Student: The target is an OsmC family protein from Pseudomonadota, and the binder is a nanobody, each numbered sequentially along its chain.

Target: MAIIRTGSAQWSGGIKDGKGAISTESGALSAYPYGFASRFENQKGSNPEELLGAAHAACFTMALSLILGGAGLTATDLQTSAKVSLEKKEAGYEITAVDLTLTGIVPGATPEQFAELADTAKANCPLSKVIRAAISLDATLKS

Starting binder: EVQLVESGGGLVQAGGSLRLSCVASGIFSDDSVNAWYRQPPGNERDWVATILKKKTYYADSVKGRFTVSRDNAKNTLYLQMNSLEPEDTATYYCWDVLRMIWGQGTLVTVSS

Here is the predicted structure of the unmutated complex.
């Protein structure tokens, strides 16, 4: 039985002048504004790329927590960011990379163990499995 | 749907050895993260060993005495336990980390 989560968007107007709104079923976003300027011109608002980044960072972090537990470890802090690259290619725009950066405080882990477990999370988290773009990971274990 | 079944537990004298097996009804692969835990009588479940690809990790209390291994062709996880001590007495559980499923457990009793 599949677990289903719903996100939605509304749009009015043309691509340059139009106004978009993003909503999630949980209410984390409720008709939150987005549009051409927030996606392509560094203006305020949301955009699909930052939402993918947040989703991937969250998915990765949960997978890492699970995998750490499987090795007898519990993180006191995991902080993950995901930089999503959007590039104009000959055939149009494409997401070409997601670069994950992780810092963690994990009592009892060695840096080598932490890196291996984090790499396992990168390979196995569900969002990594749907992303065709190149995925990288820079993991740092803090003391 | 996927089930894990441990076997190989029993009564053994201190200094002895046992080999535990955990057979999965699903597939183990190099991407699987599999672990052994144990629950001593009246205590919480403690981590024992983990295998991930070809790397193995052990709790300090079992290093040098226990060896975890996995045969992906047989979908079986093993725990070789040598130089057993009474403190190793526990119910031993197989854990598939990514599937988040536990086995039923197998009891190991180490007598002096």
């Amino acid at each position: 039985m599949a677990i289903i989560r719903t996100g939605s968007a509304q749009w009015s107007g043309g691509i340059k002048d139009g106004k978009g709104a993003i909503s999630t079923e949980s209410g984390a976003l409720s008709a939150y504004p987005y549009g051409f300027a927030s996606r392509f011109e560094n203006q305020k608002g949301s955009n699909p790329e930052e939402l993918l980044g947040a989703a991937h960072a969250a998915c990765f972090t949960m997978a890492l927590s699970l995998i750490l537990g499987g090795a007898g470890l519990t993180a006191t802090d995991l902080q993950t960011s995901a930089k999503v690259s959007l590039e104009k290619k000959e055939a149009g725009y494409e997401i070409t990379a997601v670069d994950l950066t992780l810092t963690g405080i994990v009592p009892g882990a060695t840096p080598e163990q932490f890196a291996e477990l984090a790499d396992t999370a990168k390979a196995n988290c569900p969002l990594s499995k749907v992303i065709r773009a190149a995925i990288s990971l820079d993991a740092t274990l803090k003391s | 749907e996927v089930q894990l079944v441990e076997s190989g537990g029993g009564l053994v004298q201190a200094g002895g050895s046992l080999r535990l097996s955990c057979v999965a009804s699903g597939i183990f692969s190099d991407d699987s993260v599999n672990a052994w835990y144990r629950q001593p009588p009246g205590n919480e479940r403690d981590w024992v060993a983990t295998i991930l690809k070809k790397k193995t990790y052990y709790a300090d209390s079992v290093k040098g005495r226990f060896t975890v291994s996995r045969d992906n062709a047989k979908n079986t996880l093993y725990l070789q336990m040598n130089s057993l001590e009474p403190e190793d007495t526990a119910t031993y559980y197989c854990w598939d980390v990514l599937r988040m499923i536990w086995g039923q457990g197998t009891l190991v009793t180490v007598s002096s």

Which site are we looking at?

Tutor: A mostly helical surface formed by two stretches of the target, L66 to L73 and E112 to N124. All the structures and outcomes we discuss are computed predictions, untested by experiment.

Student: Does V97L, in CDR3, give better predicted affinity than the starting design has?

Tutor: No, predicted affinity is poorer. Leucine adds a carbon and moves the branch away from the backbone, but neither design has a reliable placement on the target, so contacts cannot explain the drop. The start remains the running best.

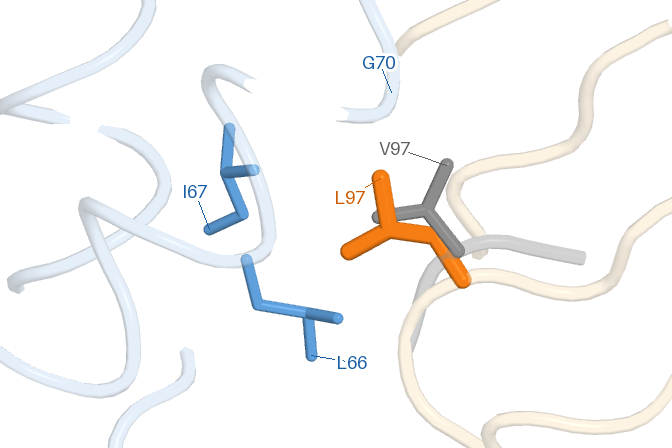
Binder substitution V97L, with the old side chain gray, the new one orange, and target L66, I67 and G70 blue. Here and below, any dashes link polar atoms that lie close in one sampled model; the discussion ignores those that don't recur across predictions.

Student: Would Y57F, in CDR2, disrupt binding?

Tutor: No, predicted binding looks undisturbed. The ring loses its hydroxyl, and the binder still has no settled position. We keep the start.

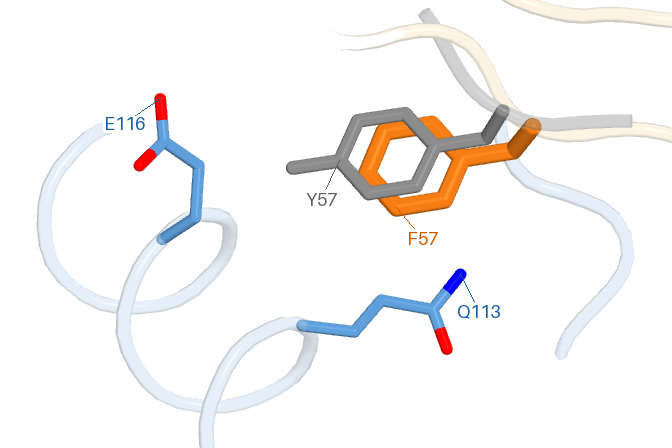
Binder substitution Y57F with target Q113 and E116.

Student: True or false: V97G with L98N would outperform the running best.

Tutor: False, it is predicted to underperform. CDR3 gives up two hydrophobic side chains for flexible glycine and polar asparagine. That may cost useful nonpolar surface, though there are no dependable contacts to confirm it.

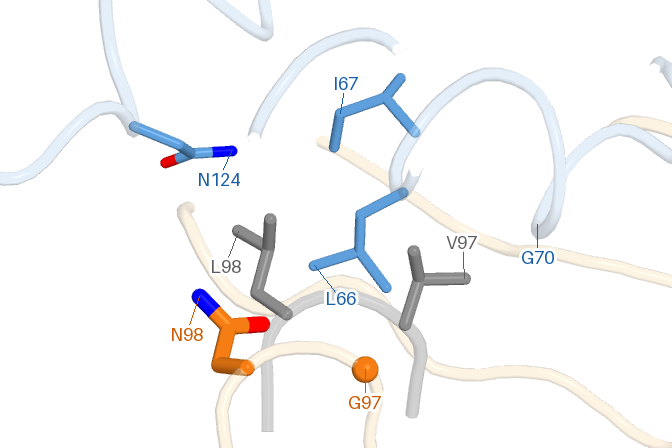
Binder substitutions V97G and L98N with target L66, I67, G70 and N124.

Student: Does L98I reduce affinity?

Tutor: No, modelled affinity seems steady. Isoleucine keeps leucine's size and greasiness with different branching. The interface remains unresolved, and the running best stays.

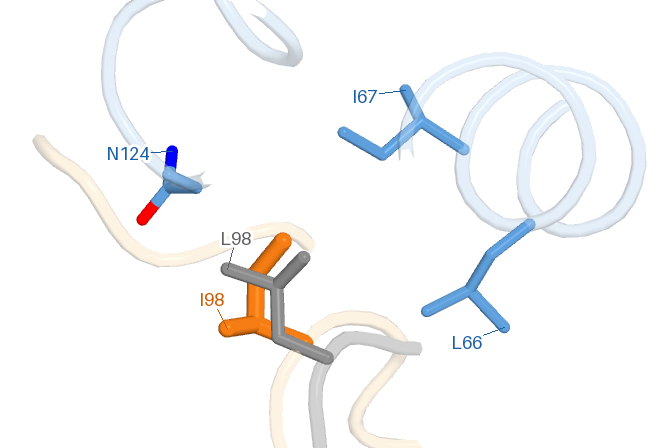
Binder substitution L98I with target L66, I67 and N124.

Student: Do L52Y and K53R, in CDR2, leave binding unchanged?

Tutor: No, predicted binding goes down. Both side chains grow, but without a trustworthy complex I cannot say which one hurts. Neither is kept.

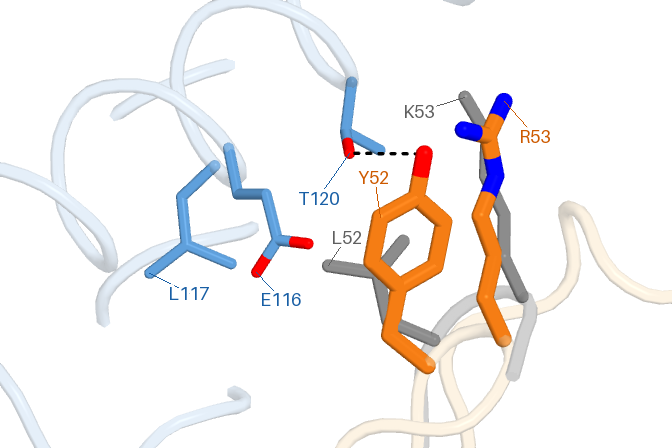
Binder substitutions L52Y and K53R with target E116, L117 and T120.

Student: Hypothetically, would K55L with Y57F make binding worse or better?

Tutor: Far better, in the prediction, and this becomes the running best. The binder now takes a definite position: its L55 rests against target Q113 and E116, and its F57 against target A71, Q113 and L117. Leucine can cover the carbon stems of polar side chains, while phenylalanine suits the nonpolar patch beside them. Since Y57F alone ties with the start, K55L appears important, though it may need F57 alongside it.

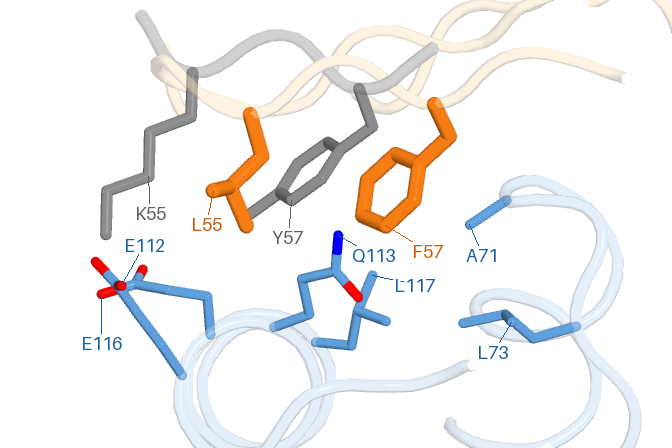
Binder substitutions K55L and Y57F with target A71, Q113, E116 and L117.

Student: Do L52D and F57N give better affinity than this running best has?

Tutor: No, far poorer predicted affinity. Beforehand, binder L52 lies against target L117 and T120, and binder F57 also covers that leucine. Afterwards, no clear binding arrangement survives. Aspartate and asparagine are costly to take out of water, which probably makes them poor partners for this patch.

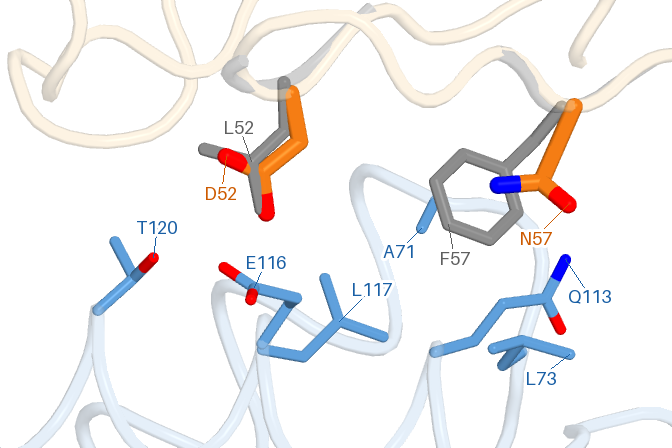
Binder substitutions L52D and F57N laid onto the earlier design's pose, with target A71, Q113, L117 and T120.

Student: Would V33D, in CDR1, with F57Q disrupt binding?

Tutor: Yes, modelled binding is severely disrupted. Binder V33 only grazes target I67 and T120, whereas binder F57 is well engaged, and the variant has no reliable placement. A charge near the target's isoleucine, loss of the ring, or both could be responsible.

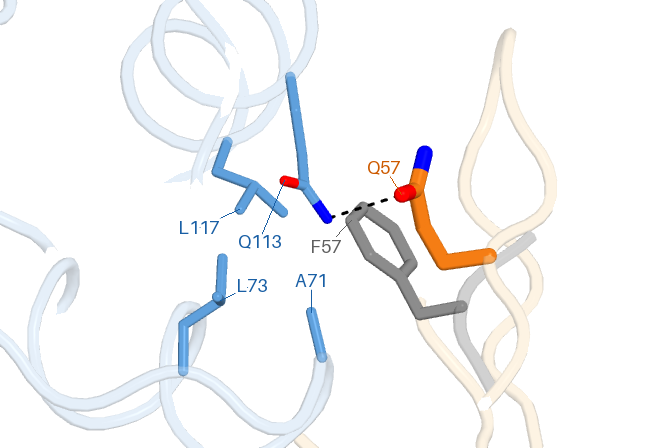
Binder substitution F57Q with target A71, L73, Q113 and L117.

Student: True or false: L98H would outperform the running best.

Tutor: False, it is expected to underperform badly. Binder L98 sits against target I67 and N124, and this substitution alone leaves the complex uncertain. A flat, more polar histidine presumably fits the target's isoleucine less well than an aliphatic side chain does.

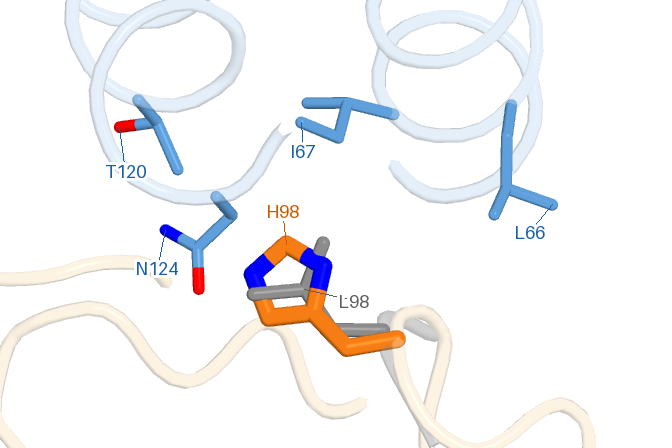
Binder substitution L98H with target L66, I67, T120 and N124.

Student: Does A35D, in CDR1, with L55I reduce affinity?

Tutor: Yes, computed affinity seems to fall sharply. Binder A35 brushes target G70, and binder L55 meets target Q113 and E116, but the variant has no dependable interface. Aspartate may bring charge into a tight space, or isoleucine's branching may fit poorly. This design cannot separate the two.

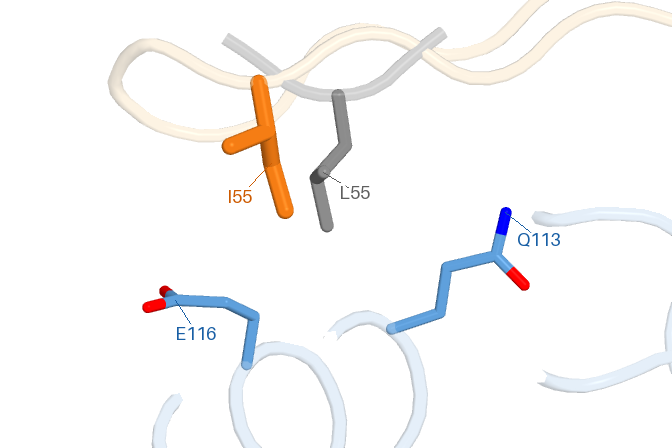
Binder substitution L55I with target Q113 and E116.

Student: Do L52F and V97M leave binding unchanged?

Tutor: No, predicted binding goes far down. Binder L52 touches target L117 and T120, and binder V97 touches target L66 and G70; their replacements cannot be placed with confidence. Both are still hydrophobic, so size or shape probably matters at one position at least.

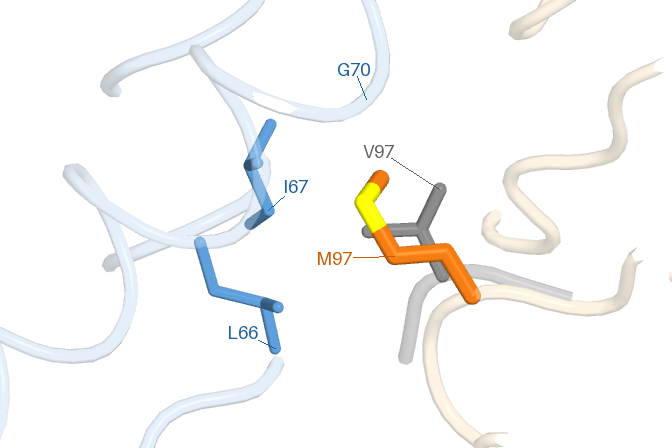
Binder substitution V97M with target L66, I67 and G70.

Student: Would L55I with L98F make binding worse or better?

Tutor: Much worse, as modelled. The binder's leucine contacts, with target Q113 and E116 at one position and I67 and N124 at the other, give way to an unresolved interface. Phenylalanine may be too bulky, and L55I again appears in a losing pair, but neither is isolated.

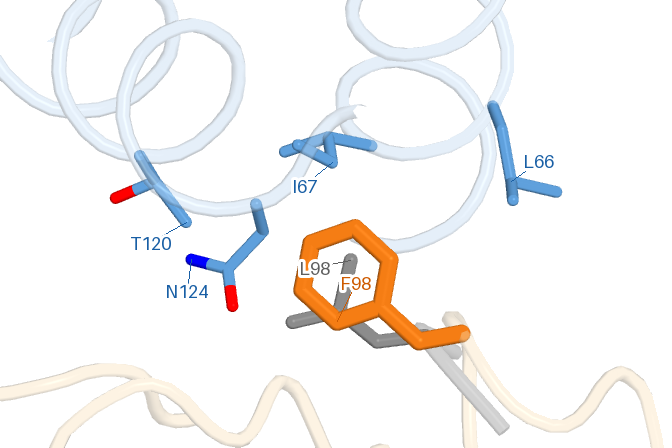
Binder substitution L98F with target L66, I67, T120 and N124.

Student: Do T50W and L55S, both in CDR2, give better affinity?

Tutor: No, predicted affinity is far poorer. Binder T50 nestles against target G70 and A71 and hydrogen-bonds to the G70 backbone, while the variant finds no settled position. Tryptophan probably crowds that close approach, and serine offers less surface to target Q113 and E116. The running best still carries only K55L and Y57F.

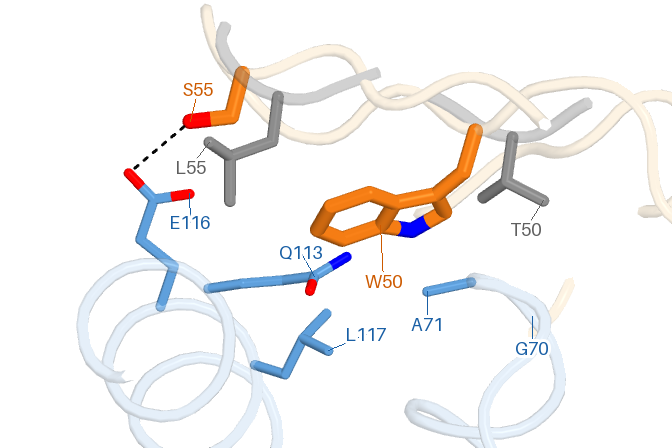
Binder substitutions T50W and L55S with target G70, A71, Q113 and E116.

Student: Would L52V with L98I disrupt binding?

Tutor: No, it greatly enhances predicted binding and becomes the running best. The partners stay the same: target L117 and T120 for binder V52, and target I67 and N124 for binder I98. Elsewhere, binder D31 gains contact with target A123 and a backbone hydrogen bond to target N124, although it also nears the like charge of target D119. Binder K53 loses its salt bridge to target E116.

The two beta-branched side chains may let the binder seat itself better. L98I alone is neutral in the starting design, but that is a different background, so the credit goes to the pair.

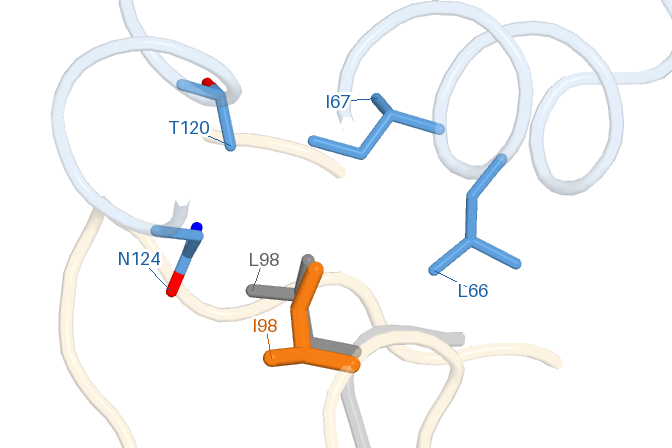
Binder substitution L98I with target L66, I67, T120 and N124.

Student: True or false: K53R with T56L would outperform the running best.

Tutor: False, they are predicted roughly to tie. Binder K53 already lies along target E116, D119 and T120, forming a salt bridge with D119. Arginine adds a bridge to target E116 and a hydrogen bond to target T120, and binder D31 is no longer close to target D119. Neither side chain at binder position 56 makes steady contact. The added polar interactions may only repay the cost of displacing water. Neither substitution is kept.

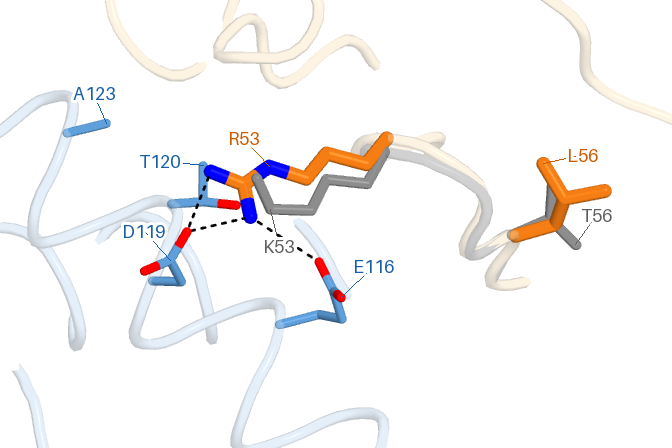
Binder substitutions K53R and T56L with target E116, D119, T120 and A123.

Student: Do L55W and F57L reduce affinity?

Tutor: Yes, modelled affinity seems to decrease greatly. Binder W55 meets target E112 and E116 instead of Q113 and E116. Binder L57 keeps target Q113 but loses A71 and L117, and binder V52 loses target L117 too. New contacts, from binder Y37 to the target's G69 backbone and from binder V97 to target I67, do not compensate. Uncovering the hydrophobic patch is a likely cause, and the running best stays.

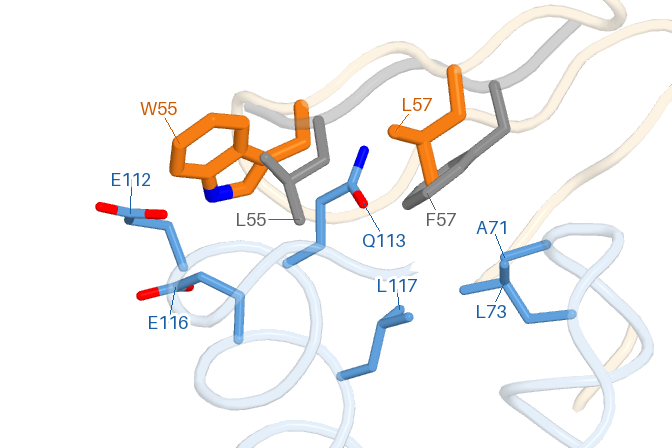
Binder substitutions L55W and F57L with target A71, E112, Q113, E116 and L117.

Student: Does V97L, made on the current running best, leave binding unchanged?

Tutor: No, predicted binding goes up, and it is kept. Binder V97 contacts target L66 and G70, whereas L97 contacts target L66 and I67, although binder M100 loses touch with target L66. The longer side chain plausibly covers those hydrophobic neighbours better. The same substitution hurts the starting design, so its value seems to depend on the surrounding interface.

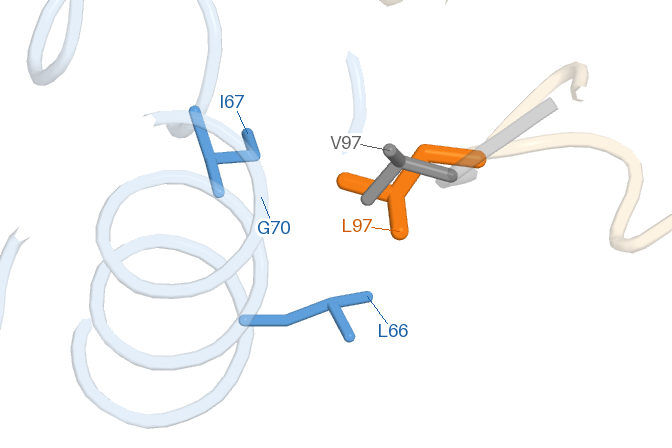
Binder substitution V97L with target L66, I67 and G70.

Student: Which design is best overall?

Tutor: The one carrying L52V, K55L, Y57F, V97L and L98I. It is predicted to bind far better than the start, with a confidently modelled interface.

Final binder: EVQLVESGGGLVQAGGSLRLSCVASGIFSDDSVNAWYRQPPGNERDWVATIVKKLTFYADSVKGRFTVSRDNAKNTLYLQMNSLEPEDTATYYCWDLIRMIWGQGTLVTVSS

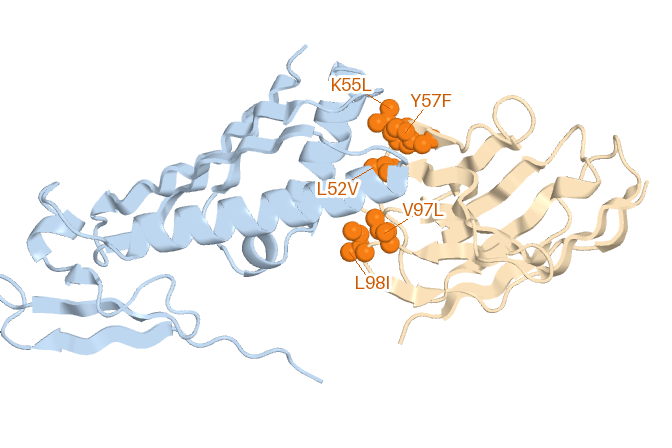
The whole final complex, with the target pale blue, the binder pale orange, and side chains that differ from the start as orange spheres.

Student: What does this target want from a binder?

Tutor: The predictions favor closely fitted hydrophobic side chains. In CDR2, that means an aromatic F57 over target A71, Q113 and L117, a compact V52 against target L117 and T120, and L55 along target Q113 and E116. In CDR3, they favor aliphatic L97 and I98 across target L66, I67 and N124. Binder V33 adds contact with target I67, and framework W47 with target A71 and G72.

Polar contacts accompany these: the small binder T50 bonds to the target's G70 backbone, positive binder K53 pairs with target D119, and binder D31 makes a backbone hydrogen bond with target N124. Extra polar contacts at binder position 53 bring no evident gain.

The predictions disfavor designs that put charged or polar residues in the hydrophobic positions, large rings at binder positions 50, 52, 55 or 98, or anything tried without a ring at 57. Most of those warnings come from paired substitutions, so they are tentative for any one position. What they favor is keeping the target's I67 and L117 covered, then refining the fit with small changes in length and branching.